# Nanobody design against ejaculatory bulb-specific protein 3 from Anabrus simplex

Target sequence: MSRTAVLCVVLAVLGLTSAEDKYTDKYDSIDLKGVLTNDRLRNLYVNCLLGTVTKCPEDVKALKSILPEALETNCAKCSEKQKQTMREIAVYLKKNHPADFEKLAEKYDPDGIYRARHPEI

Starting nanobody, numbered sequentially along the chain like the target: EVQLQESGGGLVQAGGSLRLSCAASGRTDSTYGMGWFRQAPGKEREFVAEINIDIDTTYYADSVKGRFTISRDNAKNTVYLQMNSLKPEDTAVYYCAALVYDGGLKKYWGQGTQVTVSS

In silico complex, binder last:
Amino acid sequence: MSRTAVLCVVLAVLGLTSAEDKYTDKYDSIDLKGVLTNDRLRNLYVNCLLGTVTKCPEDVKALKSILPEALETNCAKCSEKQKQTMREIAVYLKKNHPADFEKLAEKYDPDGIYRARHPEI
Amino acid sequence: EVQLQESGGGLVQAGGSLRLSCAASGRTDSTYGMGWFRQAPGKEREFVAEINIDIDTTYYADSVKGRFTISRDNAKNTVYLQMNSLKPEDTAVYYCAALVYDGGLKKYWGQGTQVTVSS
């Protein structure tokens, strides 16, 4: 088997897995909406995302690391559940905590690209 | 695992003061908040006060605002609840709670300390 044929087979397998190159689902069981409806927990998470605190739970550190790319790419590497969760959280924050929403949007969607793609926000 | 040791409960007359203490040991690097809840006989456990371990932001239930003060001593991993102007309705078992990350944010509880406010 030539190196070219082996490489093509390996790339085809990796291409299938790369076509499913997605963000980790390790934190999908976290009730993020439950966090955001609790003032004390929401303030911890929002302050972590804004960078105004340095001691942050592991799940919000992971979110912080992917959020710029996720918003810029219209969540291209998100599962369908993660896409829906991101839209629901944005709608919730804009309606119920608009000051927090505006700060996060200024930091992570400064050009309004994600919000333009999702007018329900 | 975090362990919580409470002290300072007791009997006090209305209008009096008590100071509760809660010392945390174990997973202090994974603790993001500490606070107090209380449970009166026949009632559900209710939130009283909480402090963020990093920036010292405090939160209070409406029923205790202006009377209770939560604080902490970072060097001792200890939080305090200063309870002033106590009322009979403050009578309850007071539980220390720690907000710890363990596969998600989870609450760990102390065993509780009784506070009784007599008229």

All structures and binding outcomes here are computational estimates, and none has been measured.

## CDR3 and the target's P57 region

Y101→F increases the nanobody's predicted affinity relative to the starting design. In CDR3, Y101 rests against the target's P57, E58 and D59. F101 keeps these contacts and also reaches target Y27 and I30, while binder D54 picks up target V53. Losing the hydroxyl probably lets the ring settle into a partly hydrophobic patch. This variant becomes the incumbent, the best design so far and the base for further swaps.

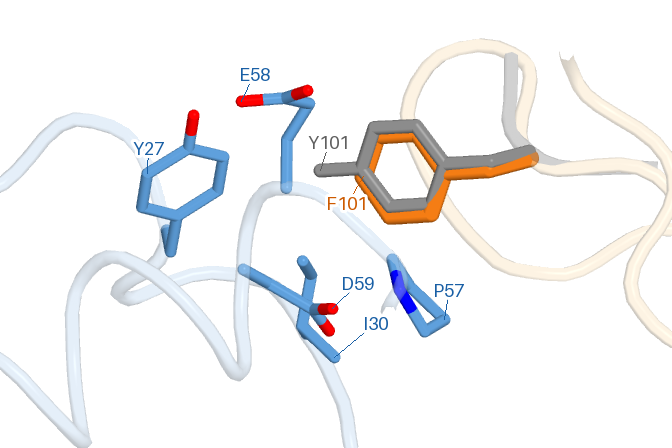
Y101→F beside target Y27, I30, P57, E58 and D59, with the old side chain in gray, the new one in orange and target residues in blue. Here and below, any dashes link polar atoms that lie close in one sampled model; the description keeps to bonds found in a majority of the models.

## The binder's loops around target R40 and K55

Binding is modelled for G33→Y + I53→T, and the pair helps. G33 in CDR1 has no lasting target contact, whereas Y33 lies against R40 and L44 and hydrogen-bonds to the R40 backbone. In CDR2, I53 only grazes target K55, but T53 hydrogen-bonds to it. Binder D54 loses V53 and binder L105 loses P57. Either new interaction could account for the gain, and both swaps are kept.

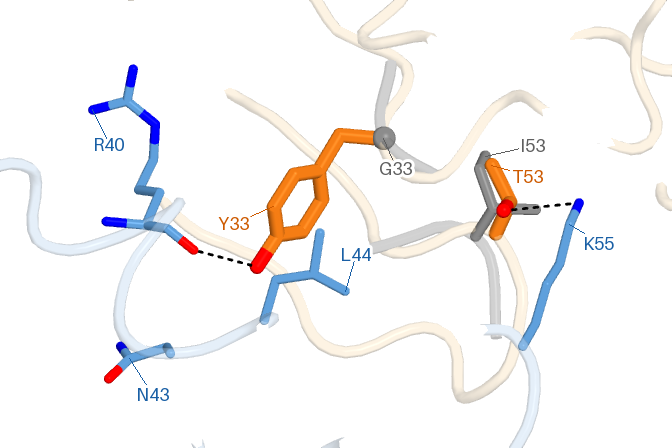
G33→Y + I53→T with target R40, N43, L44 and K55.

D54→S + L99→F greatly weakens predicted binding. In the incumbent, D54 of CDR2 hydrogen-bonds to target T54 and to the backbone of T54 and K55, while L99 of CDR3 touches target L41. The variant cannot be placed reliably, so its contacts are unknown. Serine may be too short for the hydrogen bonds, or phenylalanine too bulky beside L41. The incumbent stays.

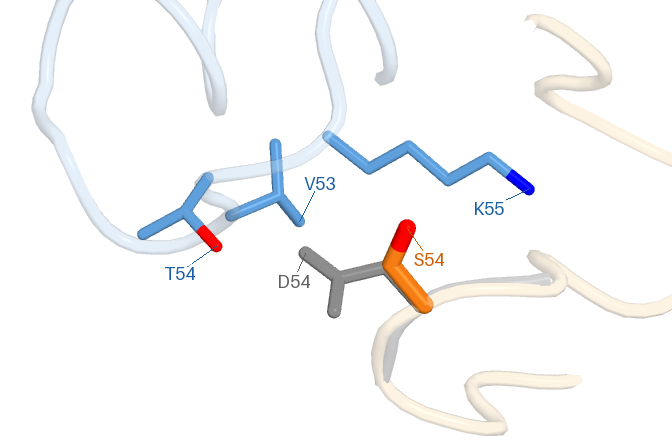
D54→S near target V53, T54 and K55, with the variant laid onto the earlier design's pose.

With T31→S, the binder is expected to bind more tightly. Either residue at this CDR1 position hydrogen-bonds to target K55 through the backbone. The changes lie elsewhere: another backbone bond to K55 passes from binder T28 to D29, and L105 regains target P57. Removing threonine's methyl group may let the loop sit differently. S31 joins the incumbent.

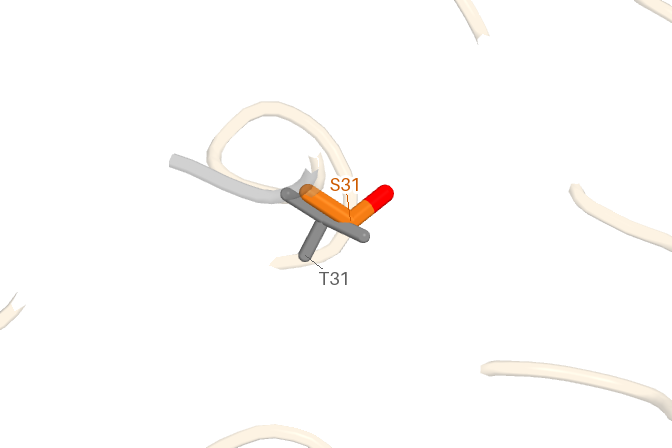
T31→S, with no target residue close enough to be drawn.

Predicted affinity falls below the incumbent's after D29→Y. The backbone hydrogen bond from this CDR1 position to target K55 survives, so the contacts do not explain the loss. Aspartate may help through its negative charge near the lysine or through its effect on loop shape. D29 stays.

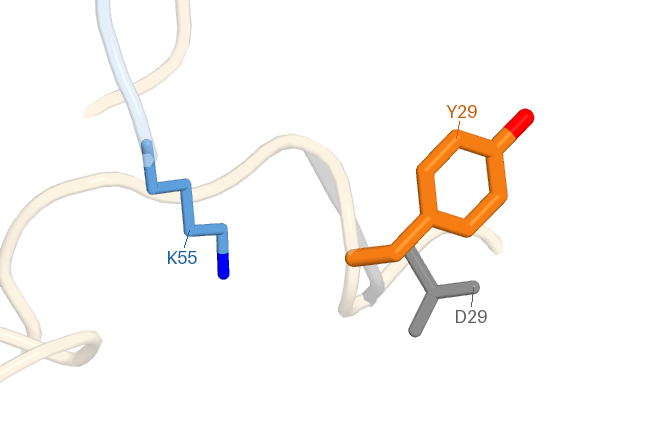
D29→Y beside target K55.

D54→E + Y59→N hurts binding badly in the model. E54 preserves aspartate's hydrogen bonds to target T54 and K55 and lies against V53, T54 and K55. Further along CDR2, Y59 rests against target R40, which N59 hardly reaches. Losing the ring against arginine's flat guanidinium group is a plausible cost, though the longer glutamate could also strain the loop. Neither swap is kept.

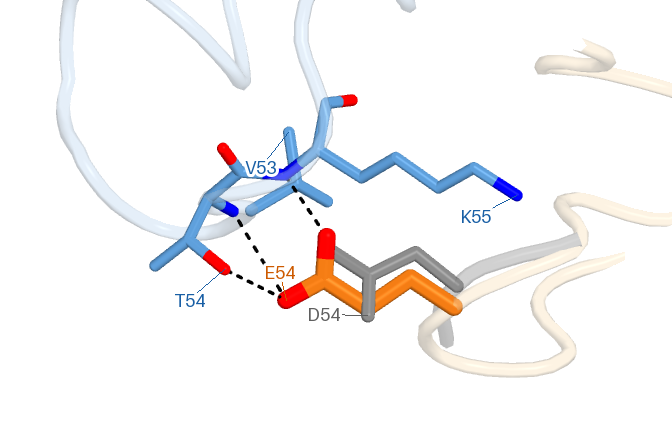
D54→E with target V53, T54 and K55.

Y33→Q + Y59→T weakens predicted binding. Q33 still touches target L44 but gives up both the contact with R40 and the hydrogen bond to its backbone, and T59 only brushes R40. Binder Y32 also loses L44, while D54 gains V53. The pair strips aromatic cover from R40, which probably explains the decline, though the share of each swap is unknown. Both tyrosines stay.

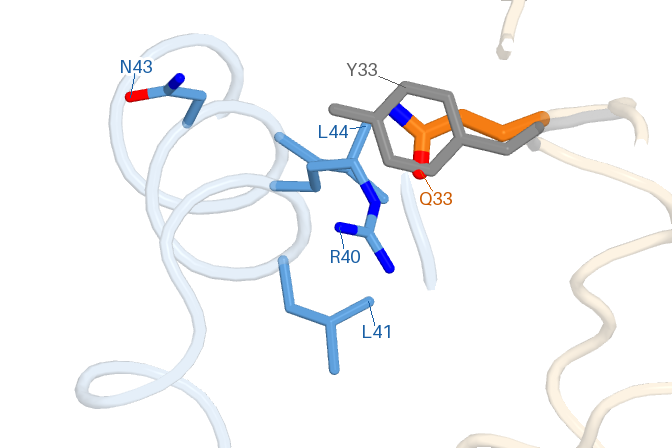
Y33→Q with target R40, L41, N43 and L44.

With N52→S, the binder is expected to bind less tightly. N52 in CDR2 makes only marginal contact with target L44 and V53, and S52 makes no steady contact. Binder D54 also loses a hydrogen bond to T54, and L105 loses P57. This suggests that asparagine supports neighbouring contacts despite touching little itself, and it is retained.

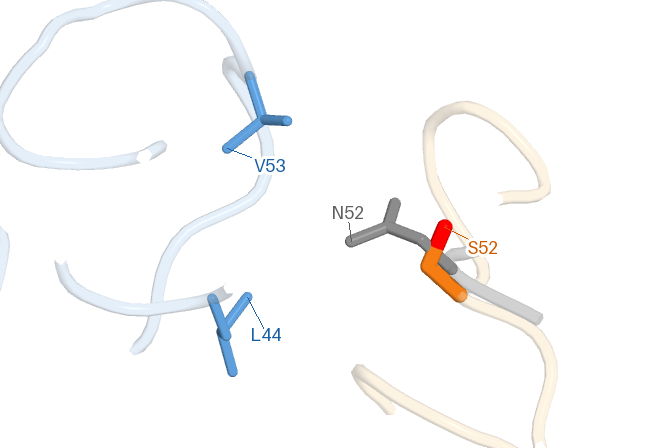
N52→S near target L44 and V53.

Predicted affinity drops sharply following Y32→Q + Y59→R. The incumbent's Y32, in CDR1, spans target L44, K55, C56 and P57, and Y59 lies against R40. The model finds no dependable binding position for the variant. Glutamine offers less nonpolar surface than tyrosine, and R59 would bring a positive charge toward R40, so either swap could be responsible. Both are dropped.

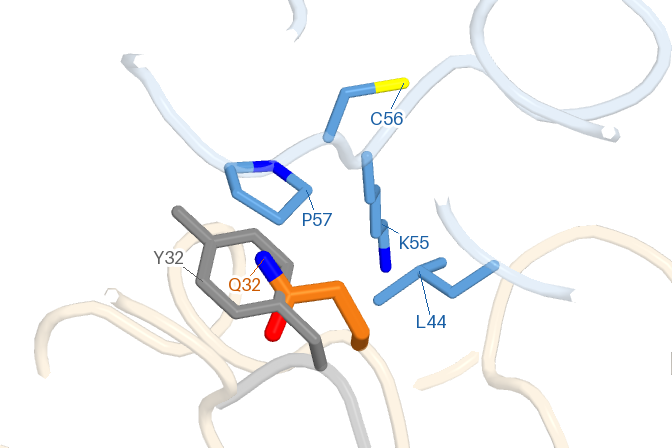
Y32→Q with target L44, K55, C56 and P57.

## The CDR3 patch and CDR1

D29→G + F101→V hurts modelled binding severely. No reliable complex emerges to compare with D29's backbone bond to target K55 or F101's contacts from Y27 and I30 across to D59. Valine is probably too short to span that patch, and glycine may loosen CDR1. The incumbent is unchanged.

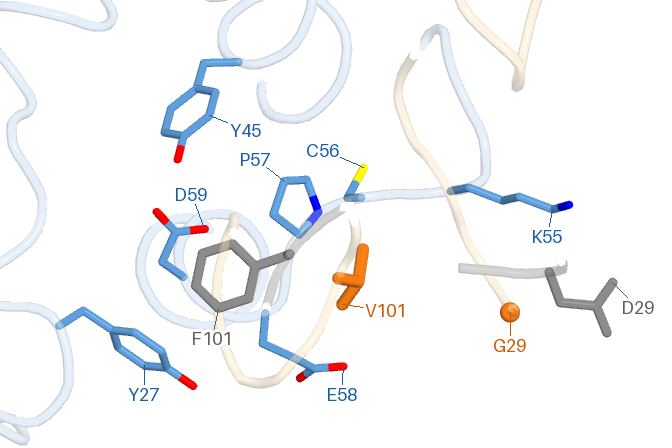
D29→G + F101→V with target Y27, Y45, K55, C56, P57, E58 and D59.

F101→H + L105→I greatly weakens predicted binding. Both positions are in CDR3, where L105 normally nestles against target L41, Y45 and P57, a patch that shares P57 with F101's. The variant's placement is uncertain. Histidine is smaller and more polar than phenylalanine, and isoleucine branches closer to the backbone than leucine, so either may fit poorly. Neither is kept.

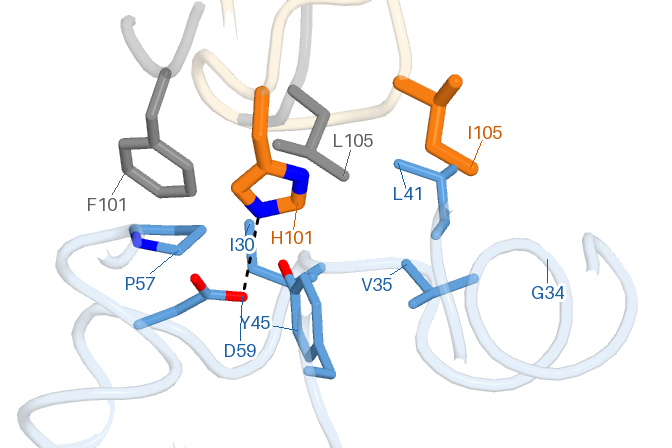
F101→H + L105→I with target I30, G34, V35, L41, Y45, P57 and D59.

With S31→Q + F101→K, the binder is expected to bind far less tightly. Lysine might seem a match for the target's acidic E58 and D59, but the variant yields no trustworthy structure. It gives up the ring that meets Y27, I30 and P57, and it enlarges the side chain where S31 bonds to K55 through the backbone. Either change could matter, and the incumbent stands.

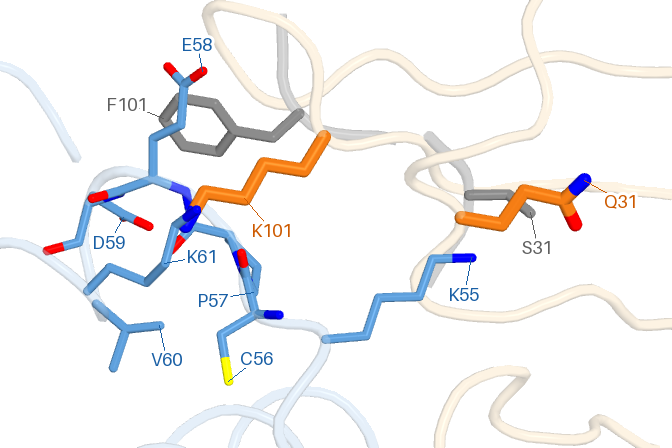
S31→Q + F101→K near target K55, C56, P57, E58, D59, V60 and K61, with the variant laid onto the earlier design's pose.

Predicted affinity decreases steeply after D29→L. The model can no longer place the binder with confidence, although D29's only contact is its backbone bond to target K55. Together with the tyrosine result, this suggests that the position prefers a small, polar or acidic side chain to a hydrophobic one. D29 remains.

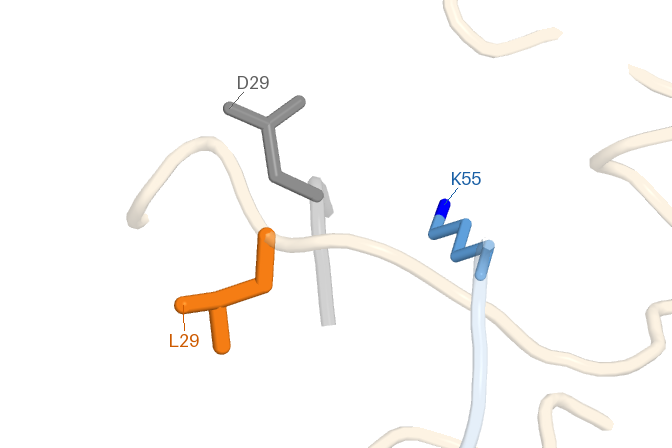
D29→L near target K55, with the variant laid onto the earlier design's pose.

## CDR2 and the residues facing the R40 helix

Modelling D54→L + Y59→D shows a large loss of binding. Leucine's side chain cannot make D54's hydrogen bonds to the target's T54–K55 loop. Aspartate at 59 could in principle pair with R40, but it removes the ring lying against that residue. With no reliable structure, the effects cannot be separated, and both swaps are discarded.

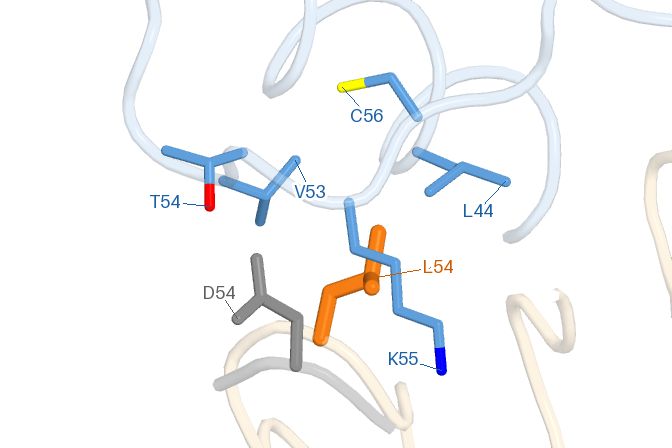
D54→L near target L44, V53, T54, K55 and C56, with the variant laid onto the earlier design's pose.

Y59→V + L99→V greatly weakens predicted binding. Both swaps shorten side chains that meet the same target helix, Y59 at R40 and L99 at L41. The binding position becomes uncertain, perhaps because valine falls short at one or both sites. The incumbent is retained.

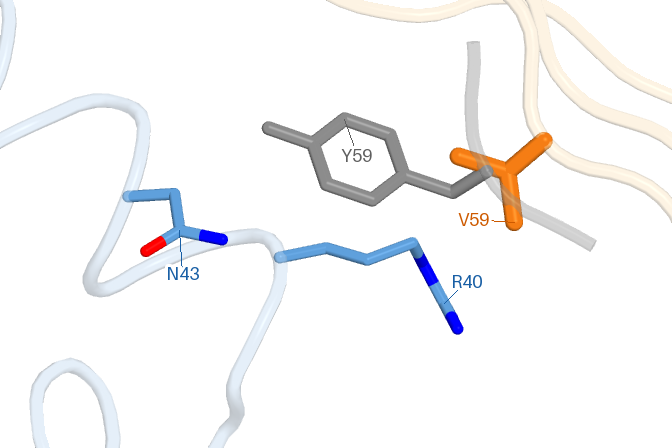
Y59→V with target R40 and N43.

With I55→V + K107→R, the binder is expected to bind more tightly. V55 in CDR2 touches target V53 as isoleucine does, and R107 in CDR3 leaves a positive charge near target R40 as lysine does. Binder D54 gains contact with V53, while E50 loses its packing against R40 but keeps the salt bridge. The smaller valine may let CDR2 settle closer, but the contacts do not show which swap helps. Both enter the incumbent.

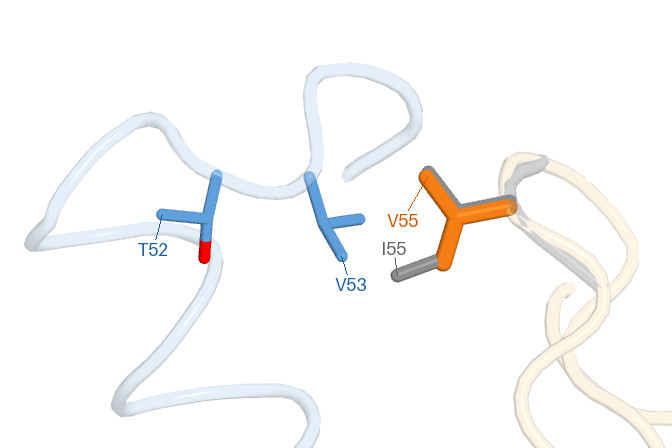
I55→V with target T52 and V53.

## CDR3 around target L41, Y45 and P57

Predicted affinity falls far below the incumbent's with F101→L + R107→W. Tryptophan removes the like charge near target R40 but adds considerable bulk, while leucine keeps position 101 hydrophobic without the flat ring that lies over P57 and its neighbours. No convincing complex is found, and either swap may be the cause. Neither is adopted.

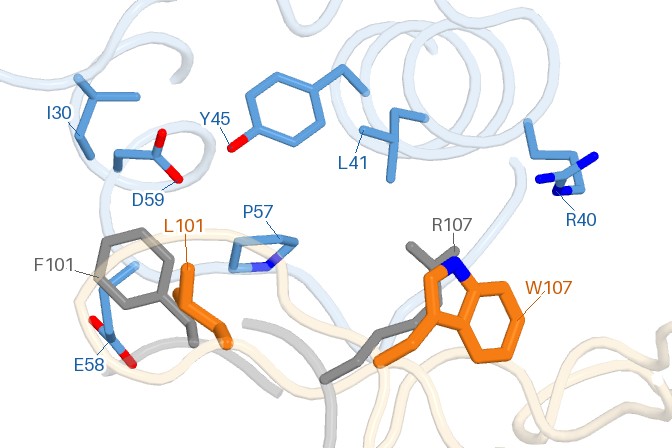
F101→L + R107→W with target I30, R40, L41, Y45, P57, E58 and D59.

S31→Y + L105→Y hurts predicted binding greatly. Y31 keeps the backbone bond to target K55. Y105 keeps leucine's contacts with V35, L41, Y45 and P57, extends to D59, and hydrogen-bonds to Y45 and D59. These richer contacts do not explain the loss. Crowding at either position or the cost of burying a hydroxyl is possible, and the incumbent stays.

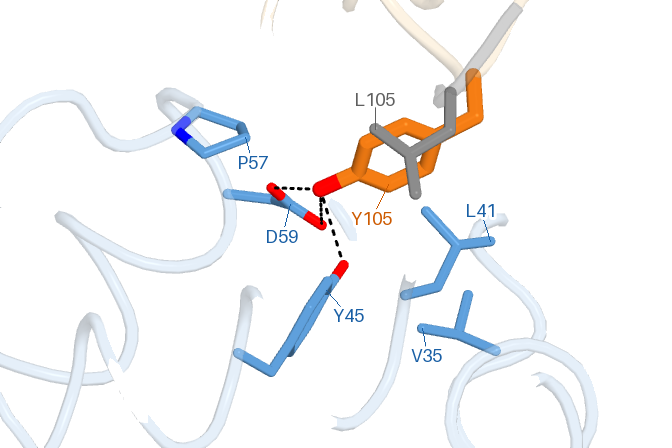
L105→Y with target V35, L41, Y45, P57 and D59.

## What the target wants from a binder

The best design carries T31→S + G33→Y + I53→T + I55→V + Y101→F + K107→R. It is predicted to bind far better than the start, with a confidently modelled interface.

Final sequence: EVQLQESGGGLVQAGGSLRLSCAASGRTDSSYYMGWFRQAPGKEREFVAEINTDVDTTYYADSVKGRFTISRDNAKNTVYLQMNSLKPEDTAVYYCAALVFDGGLKRYWGQGTQVTVSS

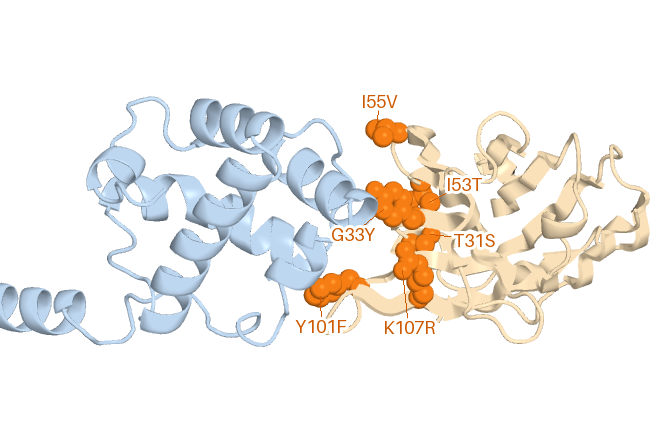
The final complex, with the target in pale blue, the binder in pale orange and side chains that differ from the start as orange spheres.

Around target R40, the predictions favor aromatic cover from binder Y33, F47 and Y59, plus a salt bridge from E50. Y59 also hydrogen-bonds to target N43. Every variant replacing Y59 fares worse, though each carries a second swap.

Along the target's V53–K55 loop, they favor compact, mostly polar residues. Binder D29 and S31 bond to K55 through the backbone, T53 and D54 add hydrogen bonds, V55 meets V53, and N52 appears to support the arrangement.

Around target P57 and the nearby helical surface, they favor well-fitted hydrophobic groups: binder Y32 across L44 and K55–P57, L99 against L41, L105 against V35, L41, Y45 and P57, and F101 reaching Y27 and I30. Phenylalanine outperforms tyrosine at 101 in a direct comparison.

The clearest swaps to avoid are bulky hydrophobic residues at binder position 29 and serine at 52. On the weaker evidence of paired swaps, the predictions also disfavor replacing F101, D54 or the interface tyrosines, changing L99 or L105, and enlarging S31, even where a variant gains hydrogen bonds.